# Tuning a minibinder against a Thermosporothrix acetyltransferase

The target, an N-acetylglutamate synthase-like GNAT family acetyltransferase: MNEEIRVRRATEHDIEILTDLRVAFLSQIYEVQNPQALWKNTYQYMCEKVPSGGFVSWIAEVNGTVVGTSGLVFFDPPPSARLGTGREAYILNMYTLPEWRGRGIASRLLSALIQFARESGAWRIWLSATDEGKPVYEKHGFVTRGQGKQTEMELLLS

The starting binder, 86 residues long: QDLEGYKLYFITVKSGGHSILVRIIYSDEKARYALIVNTKNIELFEEVLAELRELLKDAKNKVLKKAIKKVIKRVERLLKKARAKQ

Backbone model:
């Protein structure tokens, strides 16, 4: 394997492979009841959000084949006591094909996302890390947030 | 770009944390496929080949048949490699 790894921003021409890799990623983590429906719904999301900038992605490729993906979305809650401008970025969809792991691909994708989030005015980036991914994020300055005085709660809506 | 005018075939085989995903998008004129492999498990390669061969047997569309044959050949190469490393 002597091929150069190229990192670039995904465009609308990458929507099918972004969809493929997200479904593959989620299928490894969760029991997916209807993978075909998940693929179609994810494809529709990407068709809307990639061209609009609502889902931002850098991808890694070798000889035109995508081997790693990433994702970044923004939201604008009110500013908090922590002095943000309100804009936050959330990292998701960090996935590298198993045969390409251990080559710094995740770090290169992460660096591109961080730079874009900064240039886009986000005051903070957050994510949920797997144990395996945590060291990569820590090397880029991410810190594990301690427990606060508030408990996370959810209500699943049907 | 949406799926208007194209049909979708989707095959997933999975065992534990191991999986193989095949996605074929086709029309009367064009087809394209993705093969995402997260395993070296010989049984999963054999399982996805069995599903692909059954799909080929039932397929009516020439473009779809050609795409299925390409995916089969690619999976067969991967299976050969997996067996050689056993």
């Amino acid at each position: 394997m002597n091929e150069e790894i190229r990192v670039r921003r995904a465009t609308e021409h990458d929507i099918e492979i972004l969809t493929d890799l997200r479904v593959a990623f989620l299928s490894q983590i969760y029991e997916v009841q209807n993978p075909q429906a998940l693929w179609k719904n994810t494809y529709q999301y990407m068709c809307e959000k990639v061209p609009s900038g609502g889902f931002v992605s850098w991808i890694a490729e070798v000889n035109g084949t995508v081997v790693g993906t990433s994702g970044l979305v923004f939201f604008d809650p009110p500013p908090s006591a922590r002095l943000g401008t309100g804009r936050e970025a959330y990292i998701l969809n960090m996935y590298t094909l198993p045969e390409w792991r251990g080559r710094g691909i995740a770090s290169r994708l992460l660096s591109a996302l961080i730079q874009f989030a900064r240039e886009s005015g986000a005051w903070r980036i957050w994510l949920s890390a797997t144990d395996e991914g945590k060291p990569v994020y820590e090397k880029h300055g991410f810190v594990t947030r301690g427990q606060g005085k508030q408990t996370e709660m959810e209500l699943l809506l049907s | 770009q949406d799926l208007e005018g194209y049909k979708l075939y989707f095959i997933t085989v999975k065992s534990g944390g191991h999986s193989i995903l095949v996605r074929i998008i086709y029309s009367d004129e064009k087809a394209r496929y993705a093969l995402i492999v997260n395993t070296k498990n010989i049984e999963l390669f054999e399982e996805v080949l069995a599903e692909l061969r059954e799909l080929l047997k039932d397929a009516k569309n020439k473009v779809l048949k050609k795409a299925i044959k390409k995916v089969i050949k690619r999976v067969e190469r991967l299976l050969k490699k997996a067996r050689a490393k056993q």

The target's site is mostly helical, with acidic Glu16 and Asp20, nonpolar Leu21, Val23 and Ala24, polar Ser27 and Gln28, and aromatic Trp39 and Tyr43. The binder covers it with three strands and a loop. All structures and binding effects here come from computation, not experiment.

Each variant is compared with the template, the best design so far.

## 1. R23F

Does R23F undermine what the template already does well? Yes, predicted binding falls sharply. The binder's Arg23, on strand 2, forms salt bridges with the target's Glu16 and Asp20 and rests against Trp39. Phenylalanine cannot pair with those acids, which may explain why no reliable complex emerges.

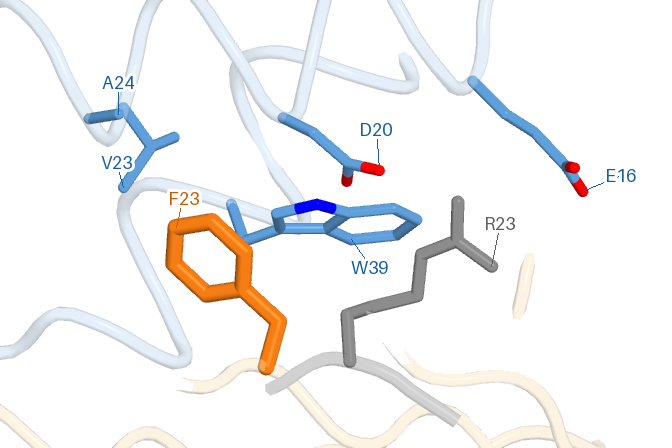
R23F near the target's Glu16, Asp20 and Trp39, with old side chains gray, new ones orange and target residues blue. Each close-up shows one of several predicted models, with close polar atoms joined by dashes; a bond that most other predictions lack is treated as absent in the text.

## 2. N38L

Is it true that N38L would leave binding unaffected? Yes, the prediction is essentially unchanged. On strand 3, the binder's Asn38 hydrogen-bonds to the target's Gln28 and touches Pro98. Leucine instead packs against Ala24, Gln28 and Tyr95, while the binder's Gly17 backbone gains a hydrogen bond to Gln28. Gains and losses seem to balance.

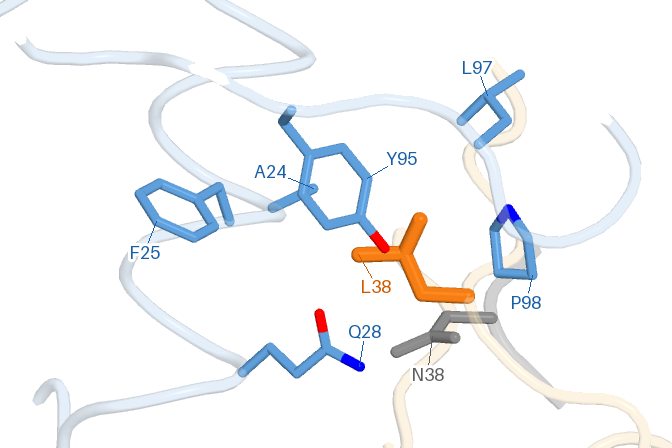
N38L beside the target's Ala24, Gln28, Tyr95 and Pro98.

## 3. D2Y and F10S

Do D2Y and F10S disrupt association? Yes, modelled association weakens. The binder's loop residue Asp2 only grazes the target's Tyr43 and Cys47, whereas tyrosine packs against both. On strand 1, however, Phe10 covers the target's Val23, Pro35, Gln36 and Trp39, and serine keeps only Gln36. Losing the ring is the likelier cause, though neither swap is tested alone.

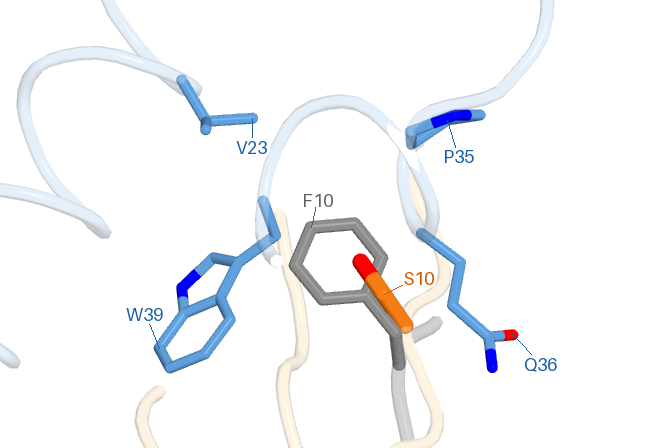
F10S with the target's Val23, Pro35, Gln36 and Trp39.

## 4. L8Q

Is complex formation favored or disfavored by L8Q? Neither, according to the prediction. The binder's Leu8, on strand 1, lies against the target's Gln36, Trp39 and Lys40. Glutamine retains only Trp39, perhaps enough here, even though the binder's Ile25 and Arg32 also lose some packing.

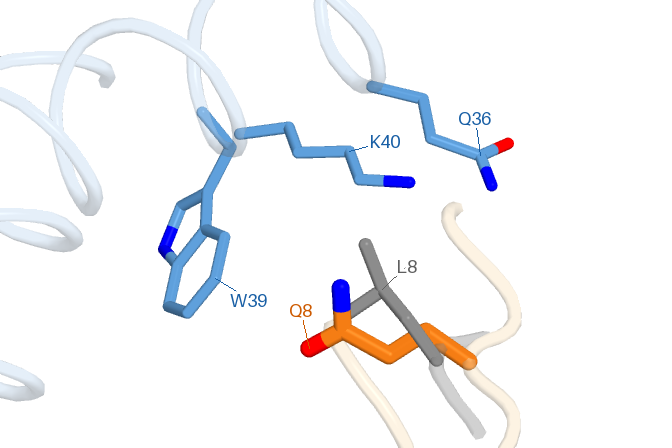
L8Q with the target's Gln36, Trp39 and Lys40.

## 5. D2E and L8N

If the template acquired D2E and L8N, which way would binding move? Downward, the model suggests. The binder's Glu2 has no lasting contact, Asn8 scarcely reaches the target's Trp39, and the binder's Leu21, Ile25 and Arg32 lose packing. Asparagine, shorter than the tolerated glutamine, may be too short, but D2E could contribute.

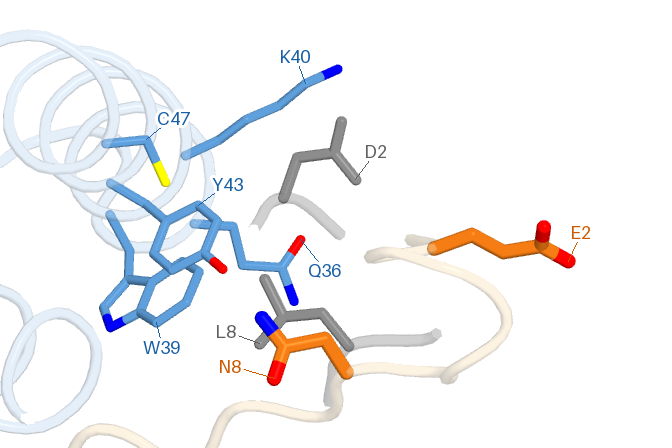
L8N and D2E near the target's Trp39, Lys40, Tyr43 and Cys47.

## 6. I36K

Does I36K undermine the template's fit? Yes, predicted binding drops steeply. The binder's Ile36, on strand 3, sits against the target's Leu21 and Ala24. Lysine yields no dependable docking, probably because burying a charge against this nonpolar patch is costly.

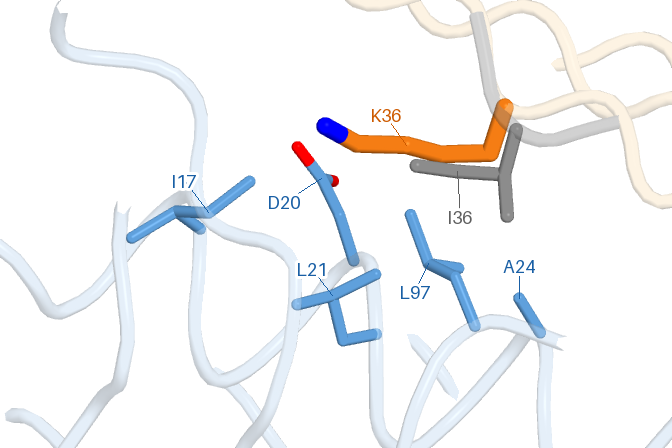
I36K by the target's Asp20, Leu21 and Ala24.

## 7. K30E

Is it true that K30E would leave binding unaffected? No, predicted binding rises, and this variant becomes the template. Neither residue at this binder loop position holds a contact with the target, and the binder's Arg32 loses its packing against the target's Glu16. The contacts do not explain the gain.

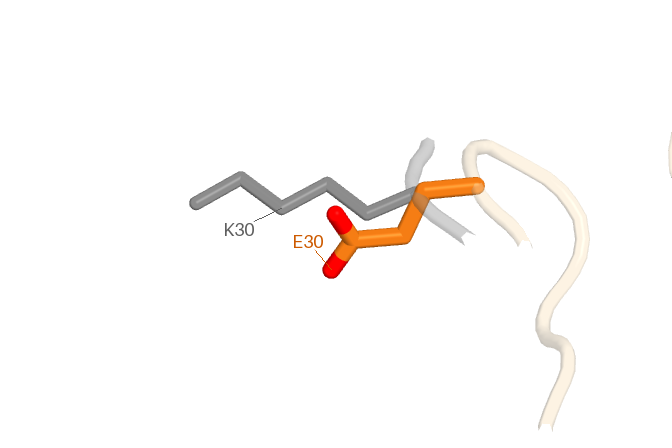
K30E, with no target residue close enough to draw.

## 8. S27N and D28S

Do S27N and D28S disrupt association? No, computed association stays about level. These binder loop positions make no sustained target contact before or after, which fits the outcome.

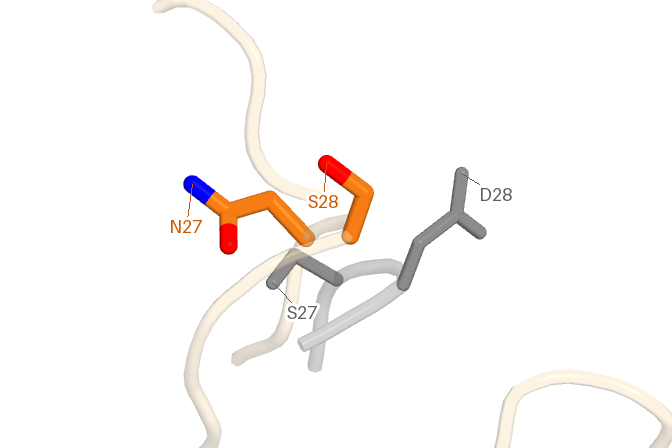
S27N and D28S, with no target residue near enough to show.

## 9. L21Y

Is complex formation favored or disfavored by L21Y? Strongly favored in the prediction, so the template now carries K30E and L21Y. On strand 2, the binder's Leu21 packs against the target's Val23 and Ala24. Tyrosine keeps both, leans on Asp20 and hydrogen-bonds to it. A ring tipped with a hydroxyl plausibly suits this border between nonpolar and acidic surface.

Elsewhere, the binder's Thr12 meets the target's Ser27, Lys14 packs against Gln28, and Ser19 hydrogen-bonds to Gln28. The binder's Leu8 and Ile25 give up Gln36 and Trp39, respectively.

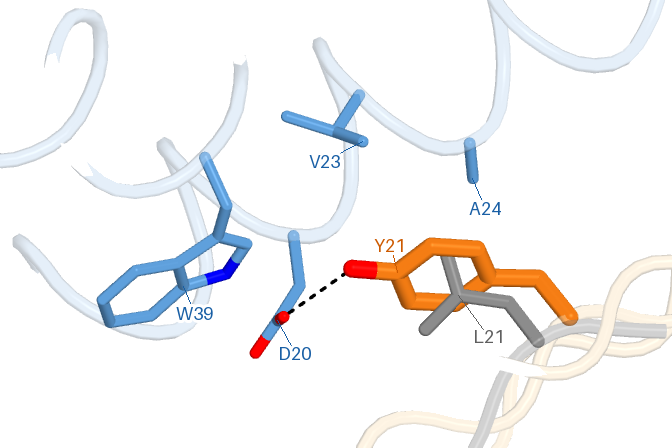
L21Y with the target's Asp20, Val23 and Ala24.

## 10. K14T

If the template acquired K14T, which way would binding move? It is expected to fall. From strand 1, the binder's Lys14 hydrogen-bonds to the backbone of the target's Ser27 and Tyr30, lies along Gln28 and forms a salt bridge with Glu31. Threonine merely brushes Ser27 and Gln28, apparently lacking the necessary reach and charge.

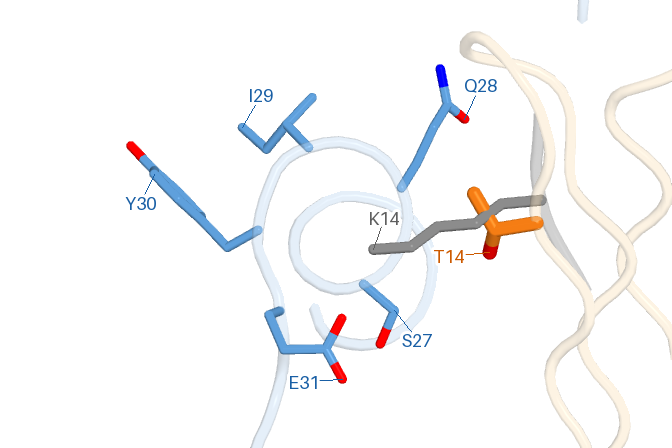
K14T near the target's Ser27, Gln28, Tyr30 and Glu31.

## 11. K81R

Does K81R undermine what the template does well? No, its predicted binding keeps pace. The swap preserves a positive charge on the binder's second helix, where neither residue steadily engages the target.

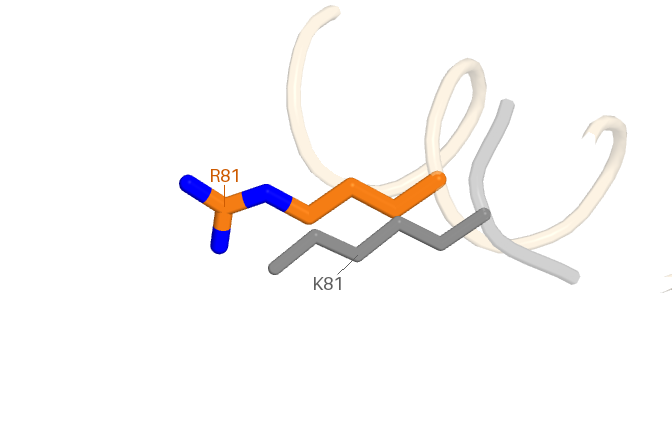
K81R, with no target residue within drawing range.

## 12. H18G and Y21M

Is it true that H18G and Y21M would leave binding unaffected? No, modelled binding drops heavily. On strand 2, the binder's His18 just touches the target's Gln28, a contact glycine loses. Met21 still packs against Asp20, Val23 and Ala24 but lacks tyrosine's hydrogen bond. The binder's Thr12, Lys14 and Ser19 also lose packing around the target's Ser27 and Gln28. The missing hydroxyl may matter, but glycine could also loosen the strand.

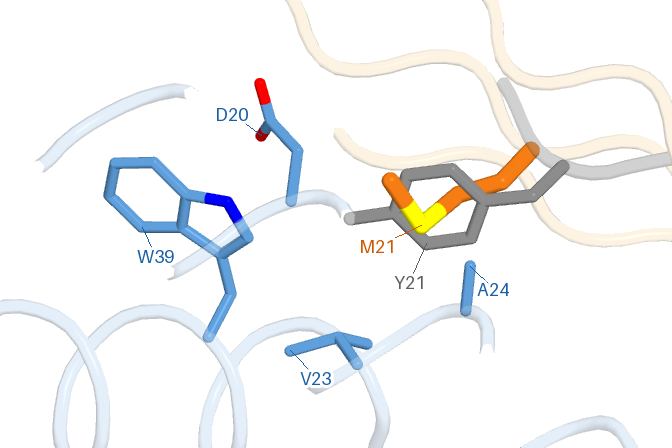
Y21M with the target's Asp20, Val23 and Ala24.

## 13. L3Q

Does L3Q disrupt association? No, predicted association hardly changes. The binder's loop residue Leu3 rests on the target's Trp39 and Tyr43, while glutamine makes no stable contact. This packing appears dispensable.

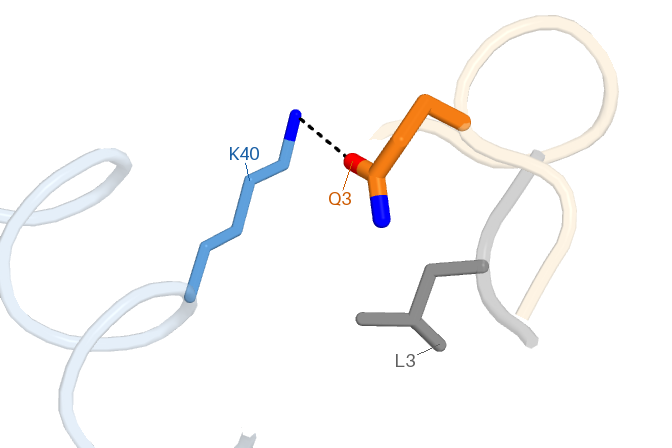
L3Q near the target's Lys40, with the old binder laid onto the new pose.

## 14. R23Y and N38V

Is complex formation favored or disfavored by R23Y and N38V? Strongly disfavored in the model, which finds no convincing arrangement. Tyrosine cannot reproduce the salt bridges from the binder's Arg23 to the target's Glu16 and Asp20. Valine cannot supply Asn38's hydrogen bonds, now to the target's Gln28 and Tyr95. The R23F result points toward the lost arginine, though valine's share is unknown.

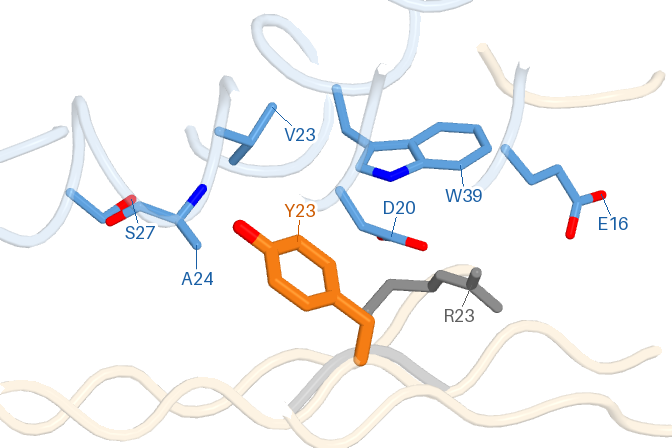
R23Y near the target's Glu16, Asp20 and Trp39, with the variant laid onto the earlier design's pose.

## 15. H18Q and N38L

If the template acquired H18Q and N38L, which way would binding move? Upward, by prediction, and both swaps are kept. The binder's Gln18, like histidine, only skims the target's Gln28. Leu38 trades asparagine's hydrogen bonds for packing against Phe25, Gln28 and Pro98. A backbone hydrogen bond to Gln28 shifts from the binder's Gly17 to Ser19. The nonpolar packing may help, but N38L alone was neutral on an earlier template, so neither swap can take sole credit.

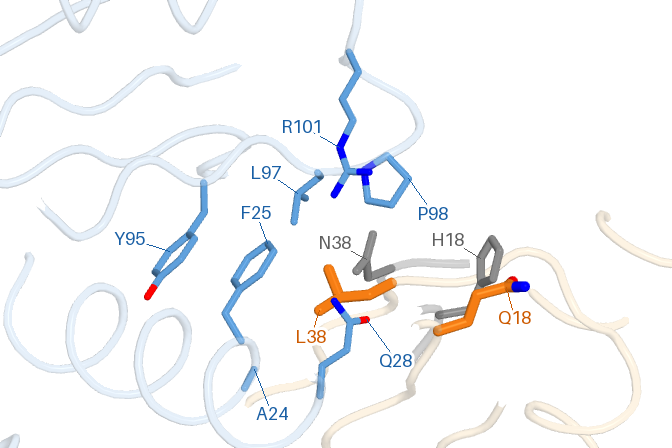
N38L and H18Q near the target's Phe25, Gln28 and Pro98.

## What this target wants

The best design carries H18Q, L21Y, K30E and N38L, and is predicted to bind far better than the starting binder.

Its sequence: QDLEGYKLYFITVKSGGQSIYVRIIYSDEEARYALIVLTKNIELFEEVLAELRELLKDAKNKVLKKAIKKVIKRVERLLKKARAKQ

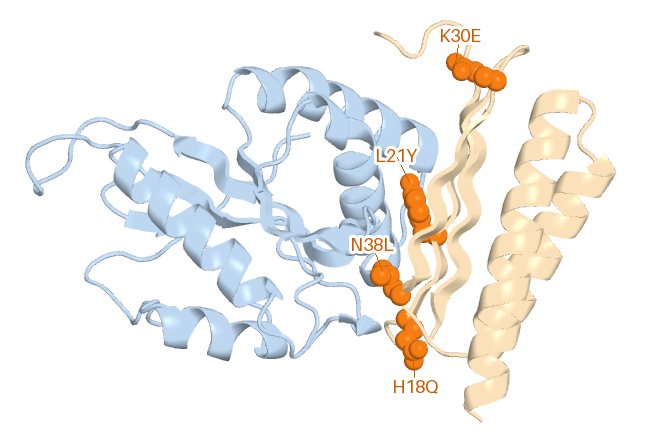
The final complex, with the target pale blue, the binder pale orange and side chains that differ from the start as orange spheres.

The predictions favor a binder whose strands pair positive charges with the target's acids and cover its nonpolar patches. Arg23 meets the target's Glu16 and Asp20, and Lys14 reaches Glu31 and the nearby backbone. Tyr21 combines packing over the target's Val23 and Ala24 with a hydrogen bond to Asp20. Nonpolar Ile36 suits the target's Leu21 and Ala24, and a large hydrophobe such as Phe10 probably suits Pro35 and Trp39.

Binder positions 3 and 8 each tolerate glutamine, and position 38 accepts asparagine or leucine. Glu30 is favored for reasons the contacts leave open. The predictions argue against an aromatic at binder position 23, lysine at 36 and threonine at 14. Less certainly, since these came in paired swaps, they discourage serine at 10, asparagine at 8, glycine at 18 and methionine at 21.